Nanobody substitutions against a bacterial SoFic-like protein

The surface this nanobody covers is made of several helices, a short loop and a strand, and it mixes charged side chains with nonpolar ones. It belongs to the target, a bacterial protein containing an adenylyltransferase SoFic-like C-terminal domain. All the complexes here are modelled, and the binding outcomes are predicted from them rather than measured.

Target sequence: MLDGIIDTVQNTISLITQMKSTMAEVKHGVREKLPKIYSQDLLNHLFNGNHPYTKIEFIVEELGVSRITATKYLEQLVEHGFLTKQKIGRANYYINDPLYELLIAHS

Starting nanobody sequence: EVQLVESGGGLVQPGGSLRLSCAASGFTFHYHYMYWVRQAPGKGLEWVSEIMPYVSLTKYPQSVRGRFTISRDNAKNTLYLQMNSLRPEDTAVYYCAKGPPGERYYGYNGDGLVRGQGTLVTVSS

Computed backbone of the complex, before any changes:
Amino acid sequence: MLDGIIDTVQNTISLITQMKSTMAEVKHGVREKLPKIYSQDLLNHLFNGNHPYTKIEFIVEELGVSRITATKYLEQLVEHGFLTKQKIGRANYYINDPLYELLIAHS
Amino acid sequence: EVQLVESGGGLVQPGGSLRLSCAASGFTFHYHYMYWVRQAPGKGLEWVSEIMPYVSLTKYPQSVRGRFTISRDNAKNTLYLQMNSLRPEDTAVYYCAKGPPGERYYGYNGDGLVRGQGTLVTVSS
Repeated sequence: MLDGIIDTVQNTISLITQMKSTMAEVKHGVREKLPKIYSQDLLNHLFNGNHPYTKIEFIVEELGVSRITATKYLEQLVEHGFLTKQKIGRANYYINDPLYELLIAHS
Repeated sequence: EVQLVESGGGLVQPGGSLRLSCAASGFTFHYHYMYWVRQAPGKGLEWVSEIMPYVSLTKYPQSVRGRFTISRDNAKNTLYLQMNSLRPEDTAVYYCAKGPPGERYYGYNGDGLVRGQGTLVTVSS
């Protein structure tokens, strides 16, 4: 029992460490390639949400920007390879693939 | 105008190593997910590796995990595949492949990816 708890704690520490490293890499990339849309709030939203995807509505609600601005942010992130876009039904989902892969690998 | 030129293939003994290179041009290399796929004689395409644009995350199928390492040099527009502990079943034509920006390939066979002409790897005694 104690050995299983230790393994679980070590796995959680590994996940958190990898998430921080991955977020830093993405922050550096967005700041370099898309300085006009970069903000701490945007990057925190992409990595601190309840799920590894976002939608225009979530950006509007959390960042307090117009739908037009939210769309520009998300489409620019997609165009430059930071997010991938997937249509499910009539809705567009914007996937933070690095975060998604880390969560799956440690689930 | 998109060009992907693979190199580094050849004949190698089982247990040996090879490093494949792919020179990319005609697109903004660092925006794209990049892939290696392979085709063994008489078989379909098989996905071998994926690397993401900005992060150190990579993916491999179980058949090559622990033996193959994908990497990229965005300054040189070059993709690499380090292949260690090669086995006869790794014999195939290896293709460098790219997806469109903002899309990620989820299939198993590389259909829909833009590929180069390939480089032959033969693993035999």

Residues are numbered sequentially along each chain, not by an antibody scheme. Each round compares a variant with the reference, the best design so far, beginning with the starting nanobody.

Problem 1. The binder's Y54, in CDR2, hydrogen-bonds to the backbone of target H80 and rests against target G81 and F82. Is Y54E likely to strengthen binding?

Solution. No, it probably weakens it greatly, and the reference stands. The variant has no reliable modelled pose. Glutamate presumably cannot replace the broad ring that covers the target's loop.

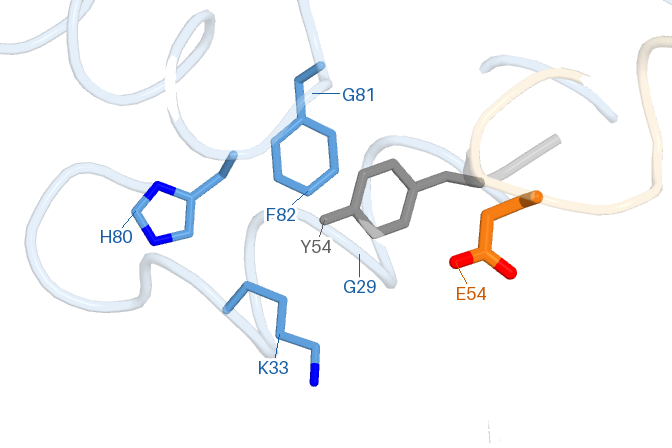
Y54E is laid onto the reference pose near target K33, H80, G81 and F82, with the old side chain gray, the new one orange and target residues blue. In every panel, a dashed line is a polar contact in that particular model; the text counts only contacts that most of the models share.

Problem 2. The binder's Y108 and G110, in CDR3, make no lasting contact with the target. If Y108G/G110F were the only difference from the reference, would binding remain the same?

Solution. No, it is predicted to increase, and this variant becomes the reference. Neither new residue touches the target steadily, but binder P101 now lies against target E79. The pair may reshape CDR3, though the contacts do not show which substitution helps.

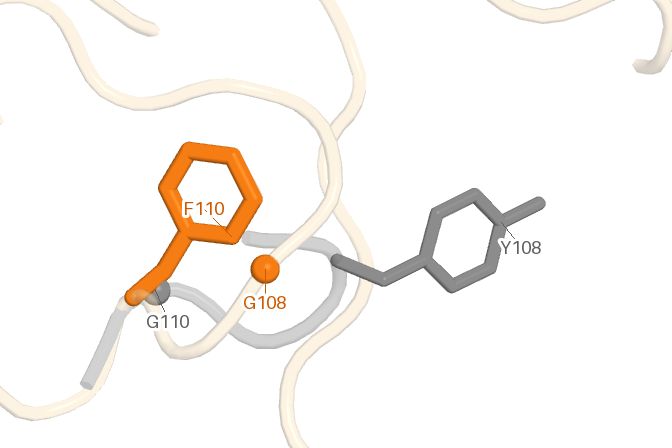
Y108G/G110F is shown with no target residue close enough to draw.

Problem 3. The binder's H30, in CDR1, leans on target K33 and hydrogen-bonds to it. Is the H30E variant expected to bind less well than the reference?

Solution. No, it is expected to bind better, and H30E is carried forward. E30 forms a salt bridge with target K33. Pairing opposite charges apparently outweighs two losses: the contact of binder P101 with target E79, and the backbone hydrogen bond between binder G102 and target V78.

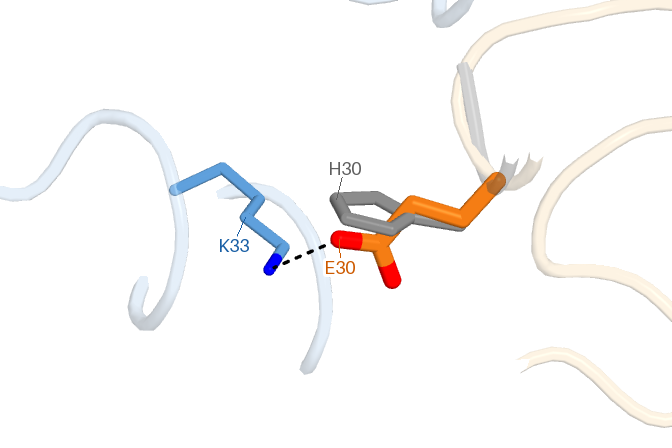
H30E is shown beside target K33.

Problem 4. In the reference, binder V55 in CDR2 sits against target E25 and P98, while binder G102 in CDR3 now shares a backbone hydrogen bond with target K85. Assess whether V55N/G102L is likely to gain or lose affinity.

Solution. It is likely to lose a great deal, and the reference stays. No dependable pose emerges. A polar amide may suit valine's niche poorly, or leucine may restrict a loop that relies on glycine's flexibility, but the effects cannot be separated.

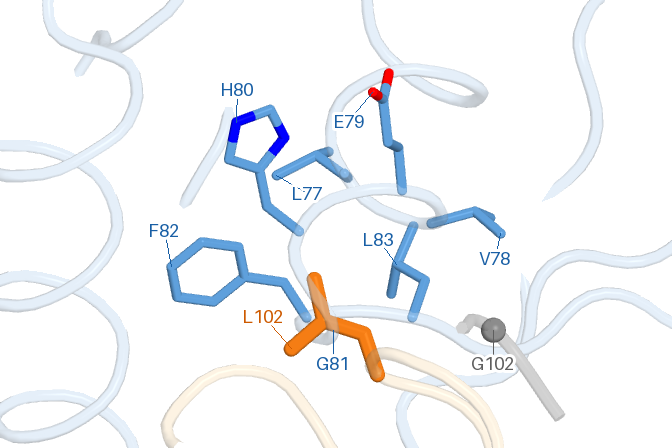
G102L is laid onto the reference pose beside target residues L77 through L83.

Problem 5. The binder's Y33, in CDR1, contacts target T84 and D97 and hydrogen-bonds to the latter. Its R104, in CDR3, lies along target D97 and E101, forming salt bridges with both. Is Y33Q/R104P likely to strengthen binding?

Solution. No, it probably weakens it, so neither substitution is kept. Q33 still hydrogen-bonds to target D97 but misses T84, and P104 has no stable contact. Binder P101 replaces binder P53 against target G81, the backbone bond to target K85 disappears, and binder E50 sits near the like-charged target E101. Removing a positive charge from this acidic patch plausibly contributes, though neither substitution is tested alone.

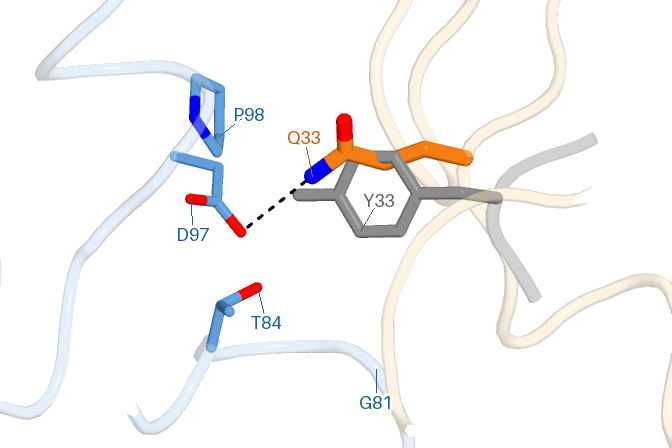
Y33Q is shown with target G81, T84, D97 and P98.

Problem 6. Binder Y54 engages target H80, G81 and F82, and binder G102 bonds to the backbone of target K85. With Y54M/G102F as the only difference from the reference, would binding remain the same?

Solution. No, it is predicted to fall sharply, and the pair is dropped. The variant cannot be placed on the target with confidence. Methionine lacks tyrosine's ring and hydroxyl, while phenylalanine adds bulk where there was no side chain. Either could be responsible.

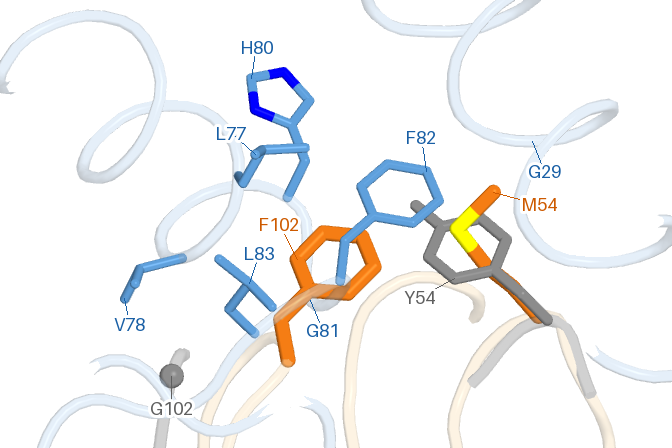
Y54M/G102F is laid onto the reference pose near target V78, H80, G81 and F82.

Problem 7. Binder Y54 covers the target loop at G81 and F82, while binder R104 pairs with target D97 and E101. Is Y54L/R104K expected to bind less well than the reference?

Solution. Yes, far less well by prediction, so the reference is unchanged. The modelled complex has no trustworthy arrangement. Leucine remains hydrophobic and lysine remains positive, which suggests that shape or hydrogen bonding also matters at one or both positions.

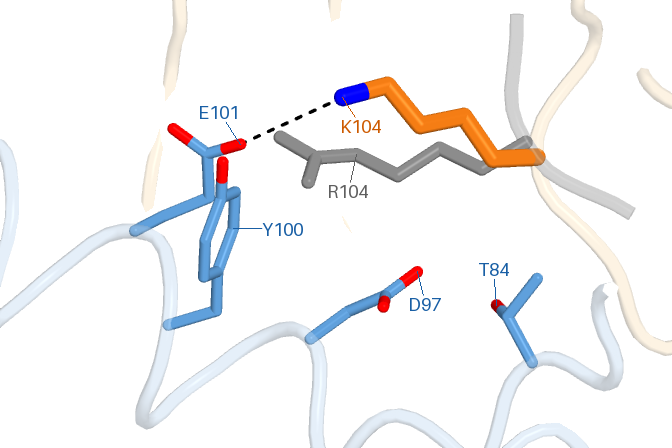
R104K is shown with target T84, D97, Y100 and E101.

Problem 8. The binder's M52, in CDR2, nestles against target D97, P98 and E101. Its N109, in CDR3, has no regular partner on the target. Assess whether M52Y/N109Y is likely to gain or lose affinity.

Solution. It is likely to lose affinity and is set aside. Y52 touches the same target residues, and Y109 finds no steady contact. However, binder Y33 loses its contact with target T84 and its hydrogen bond to target D97, and binder P53 leaves target G81. A rigid ring at position 52 may displace its neighbours, although N109Y could also contribute.

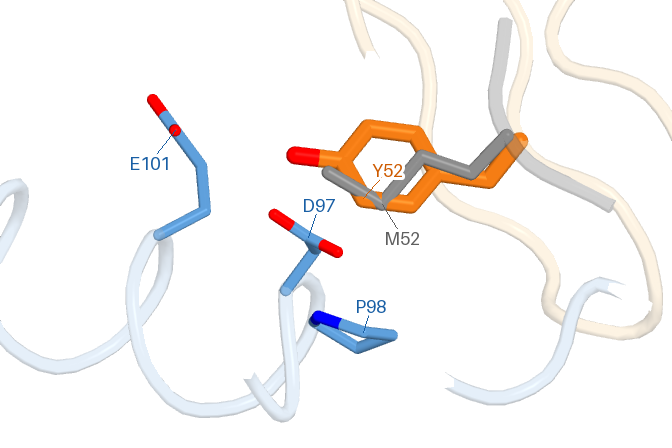
M52Y is shown with target D97, P98 and E101.

Problem 9. The binder's Y31, in CDR1, rests on target H80. Is Y31L likely to strengthen binding?

Solution. No, it probably weakens it, and tyrosine stays. L31 still meets target H80, but binder P53 loses touch with target G81. Tyrosine's flat ring may seat this edge of the interface better than a branched side chain does.

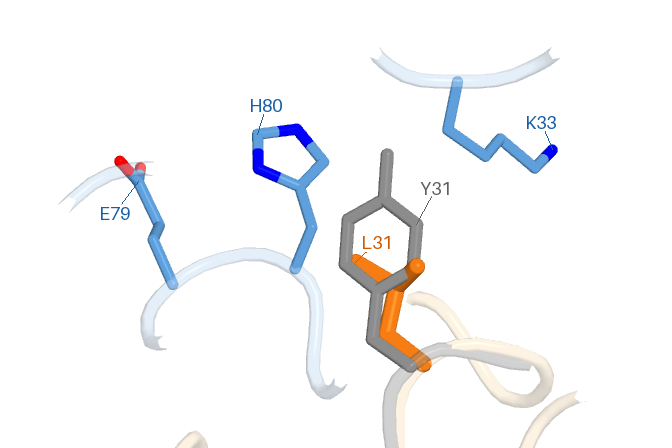
Y31L is shown with target K33, E79 and H80.

Problem 10. In CDR2, binder Y54 meets target H80, G81 and F82, and binder L57 lies on the nonpolar target residues P98 and L102. If Y54K/L57P were the only change, would binding remain the same?

Solution. No, a large decrease is predicted, and the reference holds. No convincing pose is found. Lysine gives up the aromatic surface, while proline shortens a hydrophobic side chain and constrains the backbone, so either might unseat CDR2.

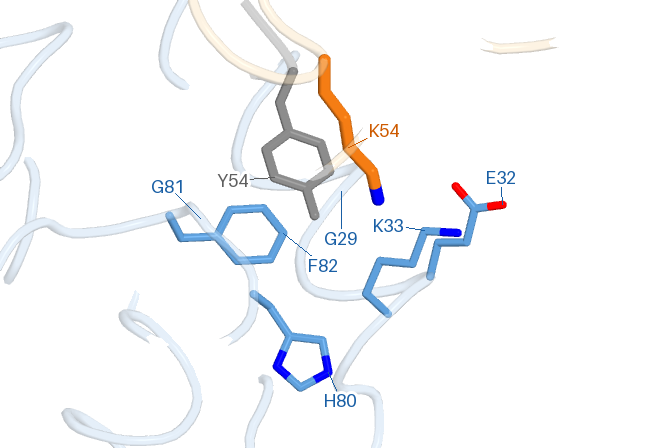
Y54K is laid onto the reference pose near target E32, K33, H80, G81 and F82.

Problem 11. Binder R104 makes salt bridges with target D97 and E101. Is the R104T variant expected to bind less well than the reference?

Solution. Yes, its predicted binding is much weaker, and arginine is retained. T104 only grazes target T84 and D97. This substitution stands alone, so it gives good grounds to infer that the acidic patch needs arginine's reach and charge, which short, neutral threonine lacks.

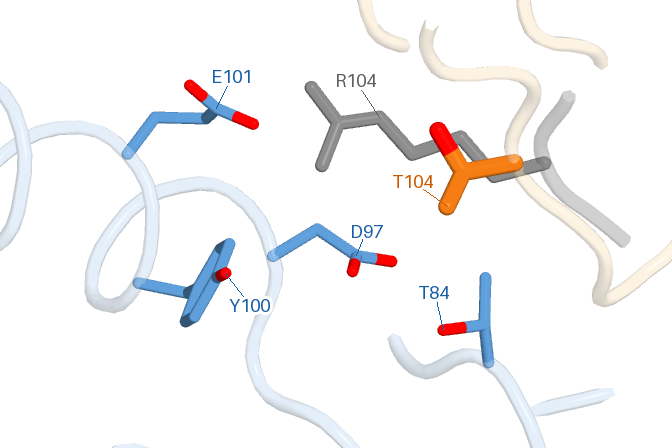
R104T is shown with target T84, D97, Y100 and E101.

Problem 12. Binder Y31 lies against target H80, and binder G102 pairs with the backbone of target K85. Assess whether Y31R/G102Q is likely to gain or lose affinity.

Solution. A loss is likely, and the pair is not kept. R31 touches target H80 and hydrogen-bonds to it, while Q102 keeps the backbone bond and adds contact with target V78. These contacts do not explain the decline. Holding two long, flexible side chains in place may cost more than it returns.

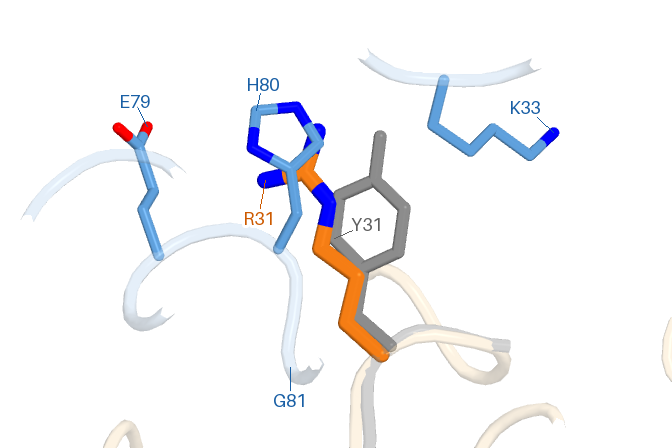
Y31R is shown with target K33, E79, H80 and G81.

Problem 13. The reference still has binder Y31 on target H80 and binder G102 bonded to target K85. Is Y31W/G102E likely to strengthen binding?

Solution. No, it probably weakens it severely, leaving the reference in place. W31 touches target E79 and H80, and E102 meets target V78 while keeping the backbone bond. Again the contacts offer no clear cause. Tryptophan's bulk, the loss of glycine's flexibility and an added negative charge near an acidic surface are all possibilities.

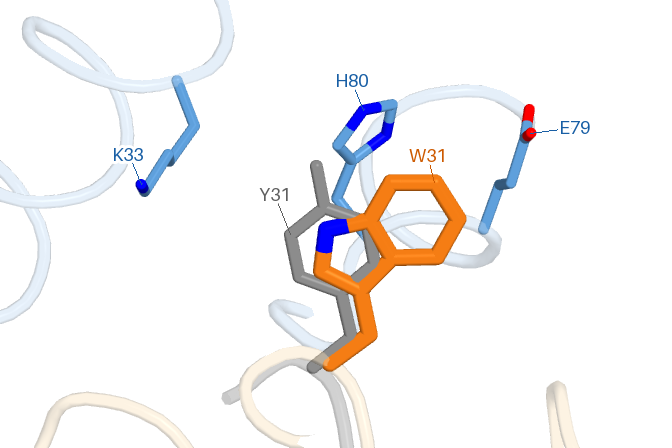
Y31W is shown with target K33, E79 and H80.

Problem 14. Binder M52 fits against target D97, P98 and E101. If M52S were the only difference from the reference, would binding remain the same?

Solution. No, computed binding drops steeply, and methionine stays. S52 makes no lasting contact. Binder Y33 also loses its hydrogen bond to target D97, and binder S56 loses its bonds to target E25. Methionine seems to fill a space that serine cannot, supporting the contacts on either side.

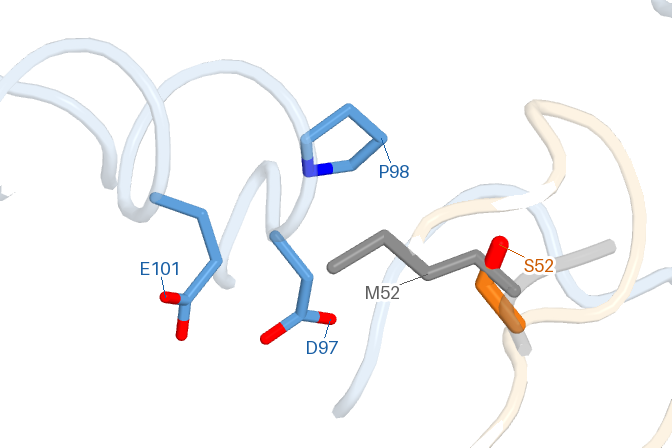
M52S is shown with target D97, P98 and E101.

Problem 15. Binder V55 touches target E25 and P98. Is the V55A variant expected to bind less well than the reference?

Solution. Yes, it is expected to bind far less well, so valine remains. A55 no longer reaches the target consistently, and the backbone of binder S56 loses its hydrogen bond to target E25. Valine's branches probably provide both packing and a brace for the neighbouring backbone.

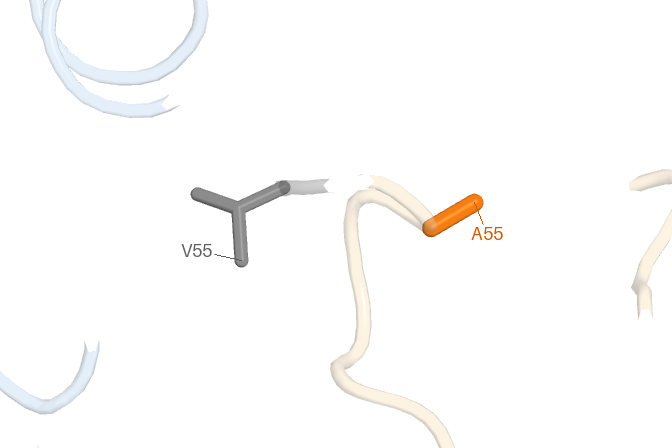
V55A is shown with the old binder laid onto the new pose and no target residue close enough to draw.

Problem 16. In CDR3, binder G99 has no persistent target contact, while binder Y106 hydrogen-bonds to target D97. Assess whether G99T/Y106F is likely to gain or lose affinity.

Solution. It is likely to gain affinity, and it becomes the reference. T99 makes no steady contact, and F106, lacking the hydroxyl, only brushes target Q86, D97 and Y100. The contacts do not account for the gain. Threonine might stiffen the base of CDR3, but neither substitution can be credited alone.

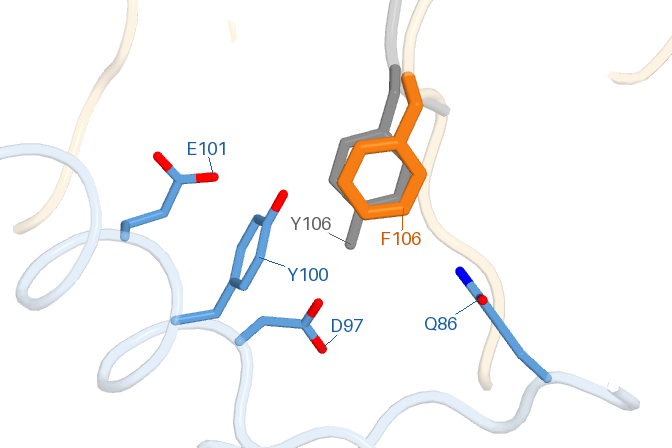
Y106F is shown with target Q86, D97, Y100 and E101.

The best design in this ranked series carries H30E/G99T/Y106F/Y108G/G110F. It is predicted to bind far better than the starting nanobody, and its interface is modelled with confidence.

Final nanobody sequence: EVQLVESGGGLVQPGGSLRLSCAASGFTFEYHYMYWVRQAPGKGLEWVSEIMPYVSLTKYPQSVRGRFTISRDNAKNTLYLQMNSLRPEDTAVYYCAKTPPGERYFGGNFDGLVRGQGTLVTVSS

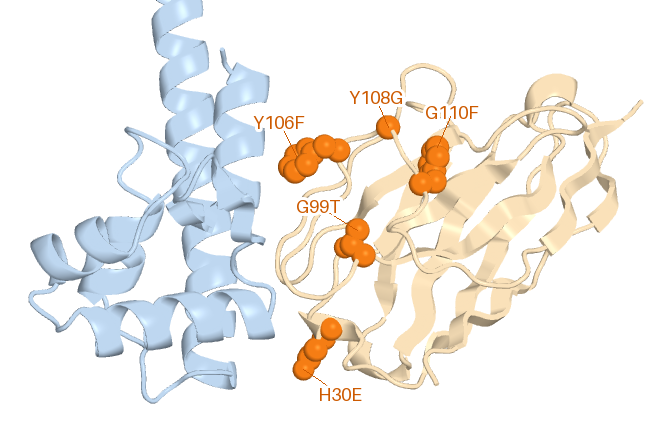
The whole final complex is shown with the target pale blue, the binder pale orange and the side chains that differ from the start as orange spheres.

The predictions favor a binder that complements this target's charges. Target D97 and E101 are met by a long, positive arginine at binder position 104, with binder K59 also pairing with target E101 and binder Y33 hydrogen-bonding to target D97. Target K33 is better served by glutamate than by histidine at binder position 30.

They also favor a closely fitted CDR2: flexible methionine at 52, tyrosine at 54 over the target loop, and branched valine at 55. Alongside these, binder S56 bonds to target E25 and binder L57 covers target P98 and L102. Elsewhere in the binder, tyrosine is preferred at 31, and glycine is the safest choice at 102, though it is only ever replaced together with another residue. The CDR3 pairs Y108G/G110F and G99T/Y106F are favored despite making little direct contact.

The predictions argue most clearly against shrinking binder M52 or V55, putting an acid in place of binder Y54, or trading binder R104 for a short, neutral residue. They also caution against adding bulk at binder positions 31 and 102 merely to touch more of the target, since extra contacts there come with weaker predicted binding.